The target was ribosomal silencing factor RsfS from a Chloroflexota bacterium.

Target sequence: MSLNQEKIRNTDEEFKRANSLTDILADKQVADILLLDLRALQTFADFFIIGTVDNIRQAKTVVDLISKQKKELGASLIKQDGGPESDWILLDVSGVVIHLFNKETREYYDLESLWSSAKTILRIH

Starting nanobody, numbered sequentially along the chain: QVQLQESGGGLVQPGGSLRLSCAASGSISDFVFGGWYRQVPGKERELVATITIFGMTYFADSARGRFTISRGNAKNTVYLQMNNLKPEDTAVYYCWSFFPRPTKRDTWGQGTQVTVSS

Predicted structure:
Amino acid sequence: MSLNQEKIRNTDEEFKRANSLTDILADKQVADILLLDLRALQTFADFFIIGTVDNIRQAKTVVDLISKQKKELGASLIKQDGGPESDWILLDVSGVVIHLFNKETREYYDLESLWSSAKTILRIH
Amino acid sequence: QVQLQESGGGLVQPGGSLRLSCAASGSISDFVFGGWYRQVPGKERELVATITIFGMTYFADSARGRFTISRGNAKNTVYLQMNNLKPEDTAVYYCWSFFPRPTKRDTWGQGTQVTVSS
């Protein structure tokens, strides 16, 4: 069985989850939102969502909201590292990995360049 | 320039263990992602394990429960502990890492052979 067939069978839920998570970030005024499709790149995540937060209050609001919506997102597991007070928060929502940065830290790590060959599904400025 | 050097490969009997290590050299930042891929001749590379800067780990189904991935005490060192090895684990294992400085690109090692046979 090819990897593509397995990924296609399993990723419809991940794609829907990624779009829902993107909507949540946009509703909470996260800036410069980028949704990347990694499914063809044989890496550890199906999708990345990268966004910029202005302050701790915004970051806390986003993290709390996503955590409370685990069931609605269809997620079996949410893993988090970094806190709302950190420069970088990583949330793994069952194959959709969200990166929230402040502006300076986002420019430093530049994860977008690492996966520049990934398909951009959505960009919200 | 960042260089990755793998070590620890070799010949082992089924049920045995090997520890692969990957050391990064150069004037570099800490890695953001590190990990291991493997390749059997005639097939595509496949992910084995990944570890993030925060210590979160990811494993392929074939590795889960038998392999562990960890950061070493030395800066930018990644280990893959492979236990209960099977003949189907025979492959070339490649270290992979992403460093935001100096290159902002992923970096690959040259590979180390692991052979599991009786």

All the structures and effects on binding were computed, and none was tested by experiment.

## Mutant 1: p.Phe54Val

We began with p.Phe54Val in the binder's CDR2, where the phenylalanine lay against target Asp81, Trp88 and Leu90. The mutant was predicted to fall far short of the starting nanobody, which remained our working design. No reliable binding arrangement emerged. Perhaps a short, branched side chain fitted poorly where the ring had been.

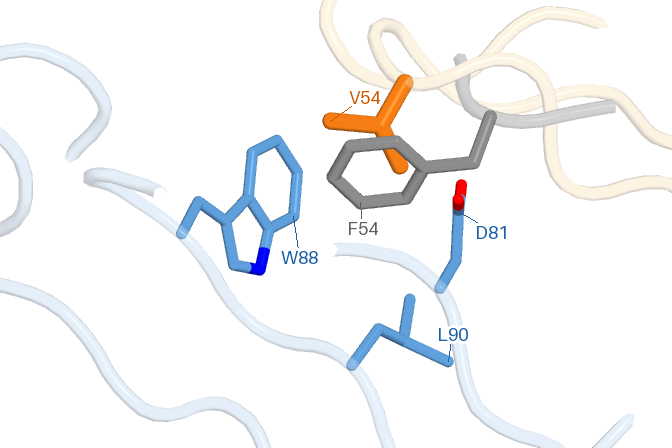
Binder mutation p.Phe54Val, with the old side chain in gray, the new one in orange, and target Asp81, Trp88 and Leu90 in blue. Here and below, any dashes link polar atoms that lie close in one sampled model; a bond that most other predictions lack is treated as absent in the text.

## Mutant 2: p.Lys104Val

In CDR3, p.Lys104Val replaced a lysine that rested against target Asp110. Predicted binding resembled that of the working design, and the mutation was not kept. Valine made no lasting contact with the target, suggesting that the lysine had contributed little.

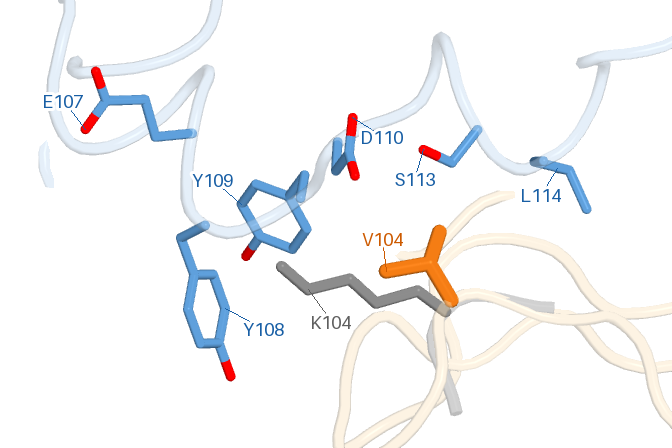
Binder mutation p.Lys104Val near target Tyr108, Tyr109 and Asp110.

## Mutant 3: p.Phe54Trp/p.Phe98Val

Next, p.Phe54Trp/p.Phe98Val enlarged the ring beside target Asp81, Trp88 and Leu90 and removed a CDR3 ring touching target Leu114. Per the model, the pair probably left affinity about unchanged, and it was set aside.

Trp54 met target Asp81 and Gly82, and Val98 still reached Leu114. Binder Thr52 gained a hydrogen bond to Asp81, while binder Phe33 and Asp106 lost Leu114 and binder Lys104 lost target Asp110. Gains and losses may have cancelled.

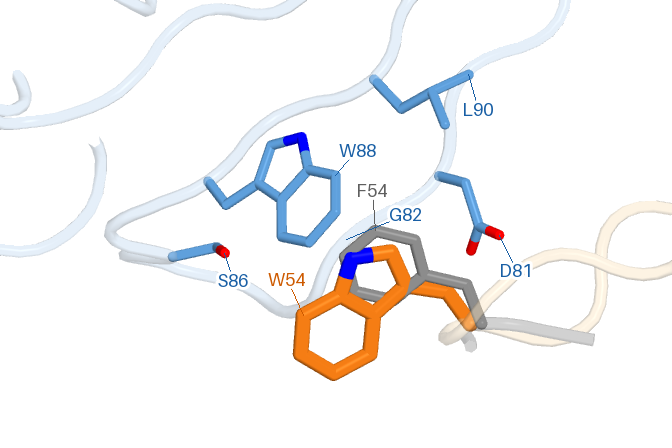
Binder mutation p.Phe54Trp with target Asp81, Gly82, Trp88 and Leu90.

## Mutant 4: p.Tyr58Thr

With p.Tyr58Thr, CDR2 gave up a tyrosine that leaned on target Phe44 and hydrogen-bonded to target Asp92. Affinity was estimated to be far lower than that of the working design, which stood. The mutant could not be placed on the target with confidence. Threonine has a hydroxyl too, but probably lacked the ring's reach and packing surface.

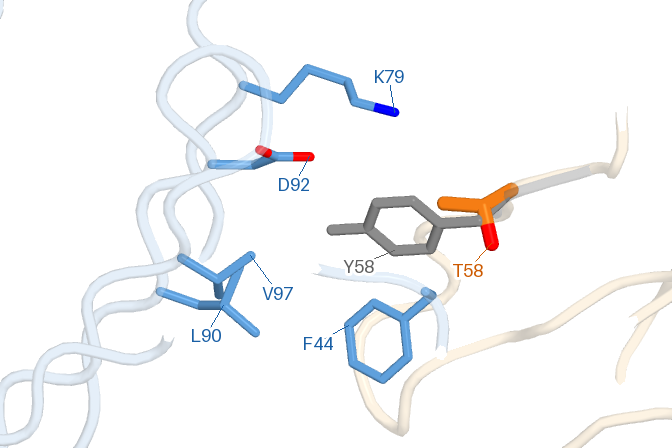
Binder mutation p.Tyr58Thr, overlaid on the earlier design's pose, with target Phe44, Asp92 and Val97.

## Mutant 5: p.Thr50Ser/p.Lys104Leu

The pair p.Thr50Ser/p.Lys104Leu altered a CDR2 threonine touching target Phe44 and the lysine beside target Asp110. It was predicted to be highly detrimental to binding and was dropped. There was no dependable complex to inspect. Since position 104 had tolerated valine, suspicion fell on the lost methyl group of Thr50, although neither mutation was tested alone.

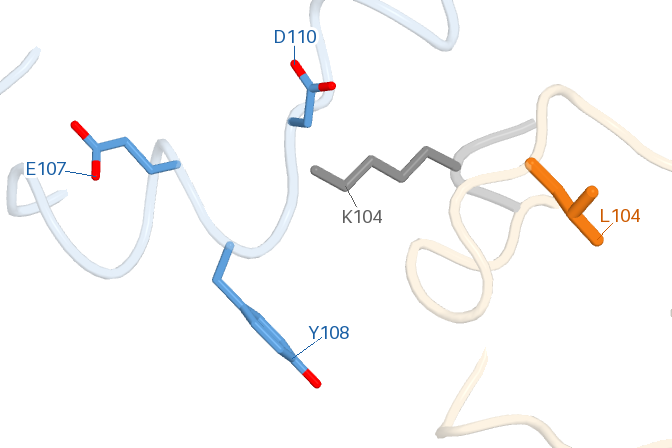
Binder mutation p.Lys104Leu near target Glu107, Tyr108 and Asp110.

## Mutant 6: p.Lys104Arg

The mutation p.Lys104Arg preserved the positive charge of the lysine touching target Asp110. In the prediction, this binder performed like the working design and did not replace it. Arginine kept the contact and added a salt bridge to Asp110. Such bridges compete with water, which may explain why this one brought no evident gain.

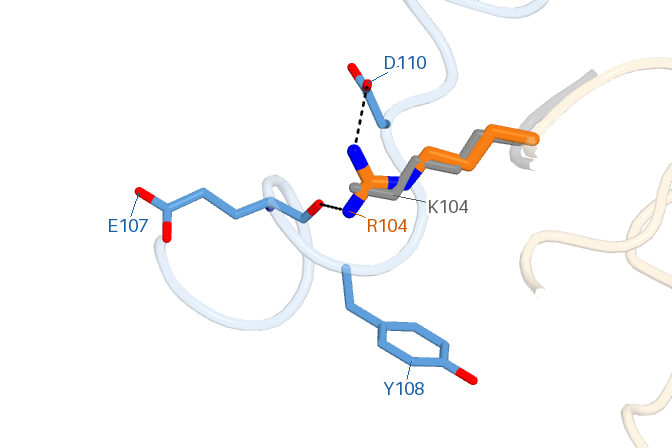
Binder mutation p.Lys104Arg with target Glu107, Tyr108 and Asp110.

## Mutant 7: p.Tyr58Thr/p.Asp106His

In p.Tyr58Thr/p.Asp106His, the tyrosine contacting target Phe44 and Asp92 changed along with a CDR3 aspartate touching target Leu114. Modelled binding trailed far behind that of the working design, so both were discarded. Again no trustworthy pose appeared. Thr58 alone had behaved this way, so we learned little about the histidine.

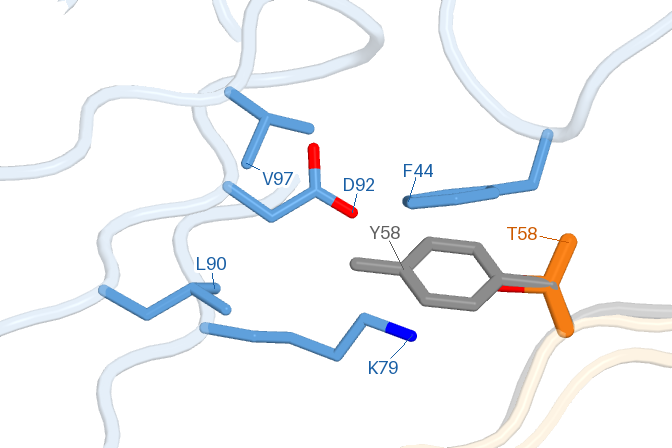
Binder mutation p.Tyr58Thr, superimposed on the earlier design's pose, near target Phe44, Leu90 and Asp92.

## Mutant 8: p.Val32Ile/p.Thr57Tyr

Two side chains grew in p.Val32Ile/p.Thr57Tyr. Val32 in CDR1 had sat against target Trp88 and Tyr109, and the backbone of Thr57 in CDR2 had hydrogen-bonded to target Lys79. According to the model, the pair probably lowered affinity sharply, and it was rejected. No convincing placement was found. Crowding against the target's rings was plausible, but the bulky new tyrosine could equally have been responsible.

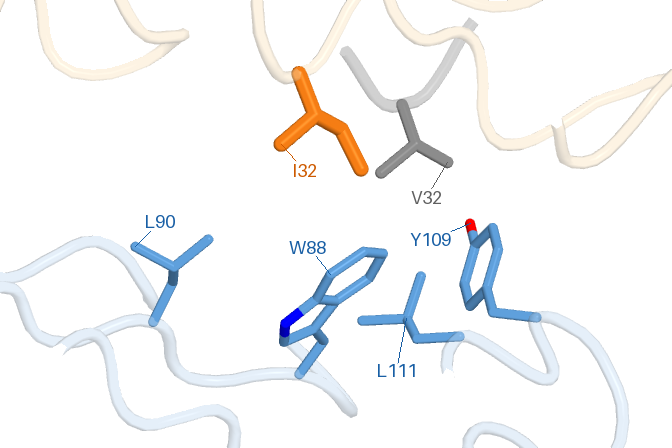
Binder mutation p.Val32Ile beside target Trp88, Leu90, Tyr109 and Leu111.

## Mutant 9: p.Phe54His/p.Tyr58His

Then p.Phe54His/p.Tyr58His changed two CDR2 rings, the first touching target Asp81, Trp88 and Leu90, the second target Phe44 and Asp92. Estimated affinity was lower than that of the working design, which stayed in place.

His54 retained only Asp81, while His58 kept both Phe44 and the hydrogen bond to Asp92. The binder shifted: its Phe33 lost target Trp115, its Lys104 lost Asp110, and its Tyr37 lost a hydrogen bond to the backbone of target Gln42. Together, the smaller, more polar rings may have seated the loop less well.

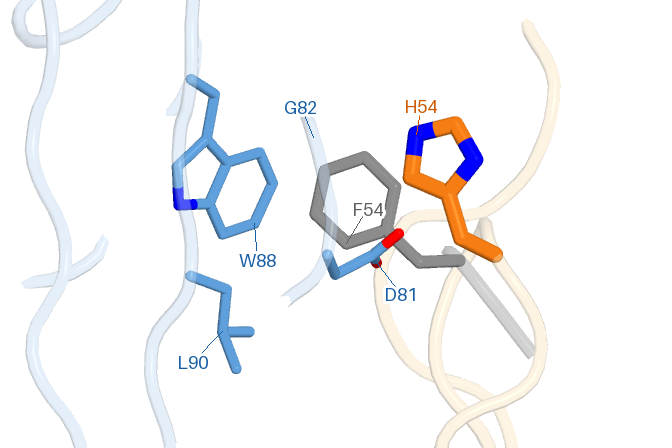
Binder mutation p.Phe54His with target Asp81, Trp88 and Leu90.

## Mutant 10: p.Tyr58Phe

The mutation p.Tyr58Phe kept the ring lying on target Phe44 and removed the hydroxyl bonded to target Asp92. It was predicted to be highly beneficial for binding, and this became the working design.

Phe58 touched target Phe44, Asp92 and now Val97, while binder Phe33 gained target Leu111. Why would losing a hydrogen bond help? This partly hydrophobic site probably rewarded a well-seated ring more than a hydroxyl that had to shed water to enter.

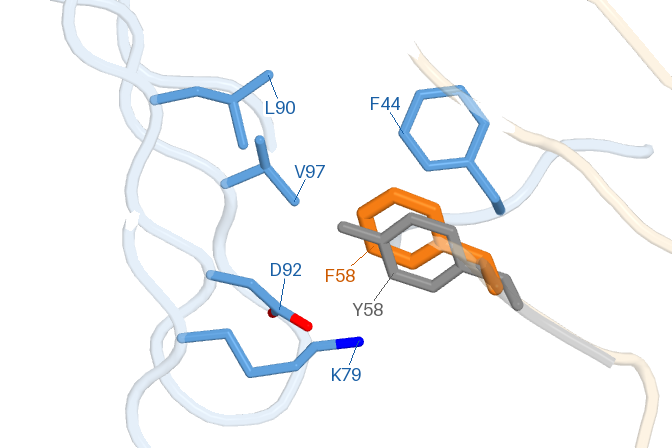
Binder mutation p.Tyr58Phe among target Phe44, Asp92 and Val97.

## Mutant 11: p.Phe54Trp/p.Arg101Val

On that background, p.Phe54Trp/p.Arg101Val replaced the ring beside target Asp81, Trp88 and Leu90, and a CDR3 arginine that touched target Tyr108 and hydrogen-bonded to its backbone. This binder was predicted to underperform the working design and went no further.

Trp54 traded Leu90 for target Gly82, and Val101 touched Tyr108 without the hydrogen bond. Binder Thr52 gained a hydrogen bond to Asp81, but binder Phe33 and Tyr37 lost packing against target Leu114 and Gln42, respectively. The arginine's missing bond may have mattered, though its effect was not isolated.

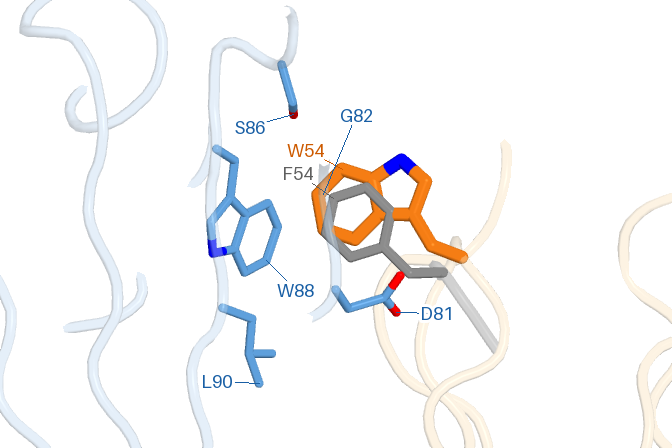
Binder mutation p.Phe54Trp near target Asp81, Gly82, Trp88 and Leu90.

## Mutant 12: p.Thr52Val/p.Phe98Tyr

With p.Thr52Val/p.Phe98Tyr, a CDR2 residue touching target Leu90 swapped a hydroxyl for a methyl, and the ring against target Leu114 gained a hydroxyl. Computed binding surpassed that of the working design, and both mutations were carried forward.

Each residue kept its neighbor, and Tyr98 added a hydrogen bond to the backbone of target Tyr109, although binder Phe54 lost Leu90. The gain could have come from that bond, from a greasier partner for Leu90, or from both.

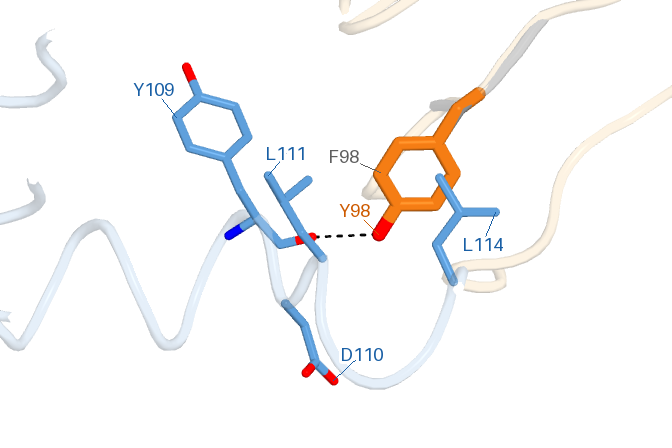
Binder mutation p.Phe98Tyr with target Tyr109 and Leu114.

## Mutant 13: p.Thr103Val

The mutation p.Thr103Val changed a CDR3 threonine with no persistent target contact. The model suggested that affinity was probably unaltered, and threonine stayed. Valine found no steady partner either, so the target presumably had little way to distinguish them.

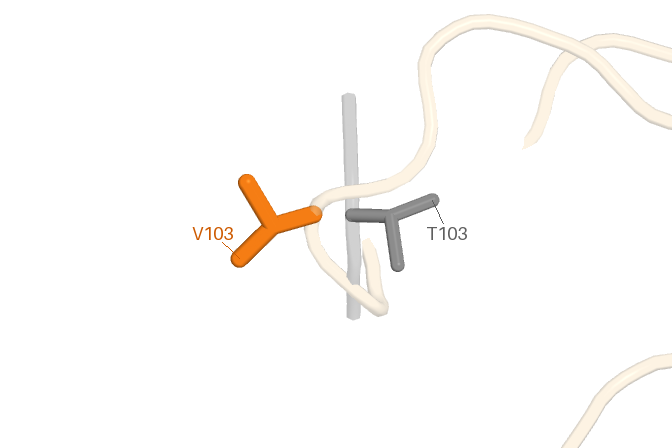
Binder mutation p.Thr103Val, with no target residue near enough to draw.

## Mutant 14: p.Asp106Gln

Nearby, p.Asp106Gln removed the charge from the residue touching target Leu114. Affinity was estimated to be close to that of the working design, which we retained. Glutamine also touched Leu114, suggesting that this contact did not depend on charge.

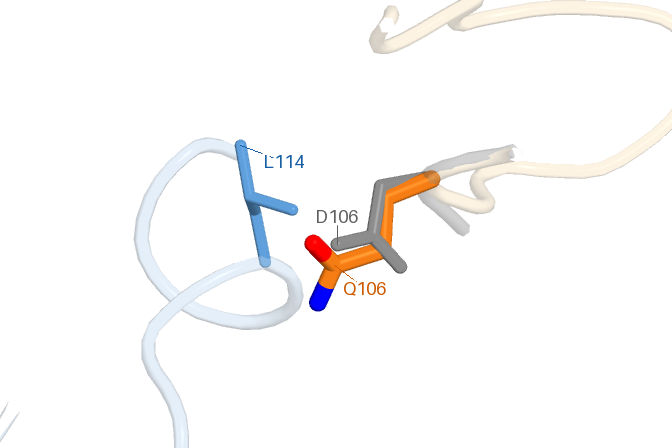
Binder mutation p.Asp106Gln beside target Leu114.

## Mutant 15: p.Val32Ala

Back in CDR1, p.Val32Ala trimmed the side chain facing target Trp88 and Tyr109. It was predicted to benefit binding and joined the working design. Alanine kept both contacts, and binder Phe54 regained target Leu90. A lone methyl group may have let the binder settle more comfortably against those large rings.

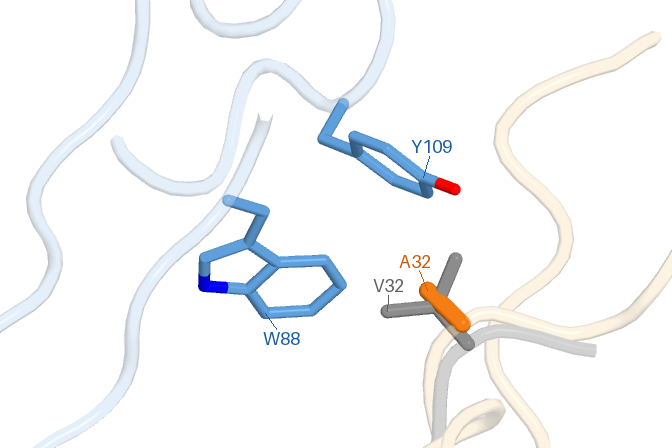
Binder mutation p.Val32Ala with target Trp88 and Tyr109.

## Mutant 16: p.Phe54Asn

The mutation p.Phe54Asn put a small amide in place of the ring contacting target Asp81, Trp88 and Leu90. This binder was predicted to perform like the working design, and phenylalanine remained.

Asn54 touched only Asp81, while binder Ile53 picked up Trp88. So a ring was apparently dispensable here, despite the earlier valine result. Ile53 may have compensated, or the accumulated mutations may have made the interface more forgiving.

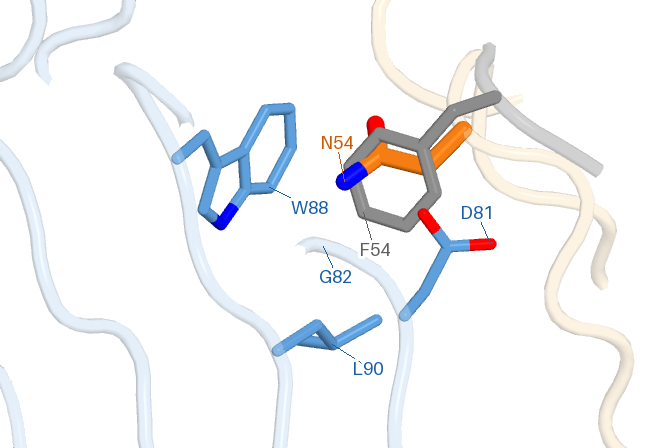
Binder mutation p.Phe54Asn near target Asp81, Trp88 and Leu90.

## Mutant 17: p.Ala32Val/p.Asp106Glu

The pair p.Ala32Val/p.Asp106Glu restored valine where alanine touched target Trp88 and Tyr109, and lengthened the acid beside target Leu114. Predicted binding trailed that of the working design, and neither mutation was kept. Both positions retained their partners, so contacts did not explain the drop. The earlier gain from alanine alone pointed to valine as the likelier cause.

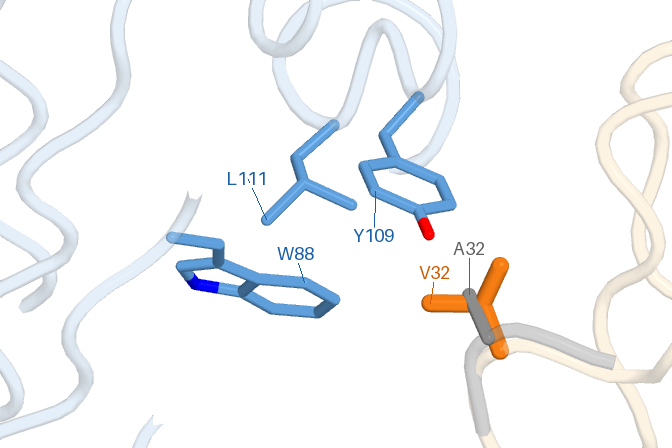
Binder mutation p.Ala32Val with target Trp88, Tyr109 and Leu111.

## What the predictions favored

The best design was mutant 15, carrying p.Val32Ala/p.Thr52Val/p.Tyr58Phe/p.Phe98Tyr, with a confidently modelled interface and far better predicted binding than the starting nanobody.

Final sequence: QVQLQESGGGLVQPGGSLRLSCAASGSISDFAFGGWYRQVPGKERELVATIVIFGMTFFADSARGRFTISRGNAKNTVYLQMNNLKPEDTAVYYCWSYFPRPTKRDTWGQGTQVTVSS

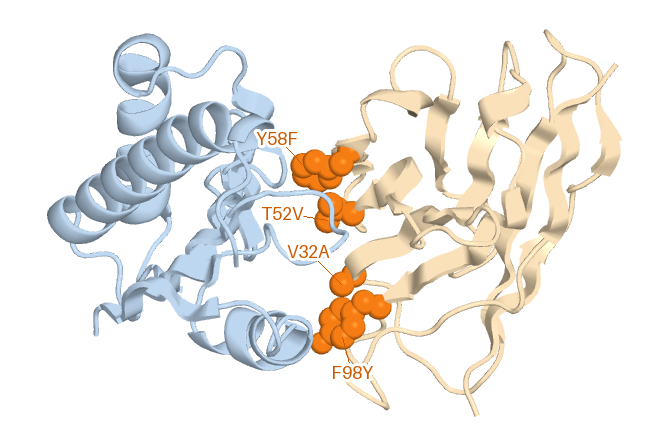
The whole final complex, with the target in pale blue, the binder in pale orange, and side chains differing from the start as orange spheres.

So what did this target want? The predictions favored, most clearly, phenylalanine at binder position 58 against target Phe44 and Val97, and a small alanine at 32 against target Trp88 and Tyr109. They also favored, as a pair, valine at 52 by target Trp88 and Leu90 and tyrosine at 98 bonding to the Tyr109 backbone. Binder Phe33, never mutated, spanned a hydrophobic patch of target Phe44, Trp88, Leu111, Leu114 and Trp115.

Binder positions 103, 104 and 106 tolerated the single changes tried, and nothing tried at 54 improved on phenylalanine. The predictions argued against threonine at 58, extra bulk at 32 and, at least in the starting nanobody, valine at 54. More tentatively, because the evidence came from double mutants, they favored keeping binder Thr50, Thr57 and Arg101 and avoiding paired histidines at 54 and 58.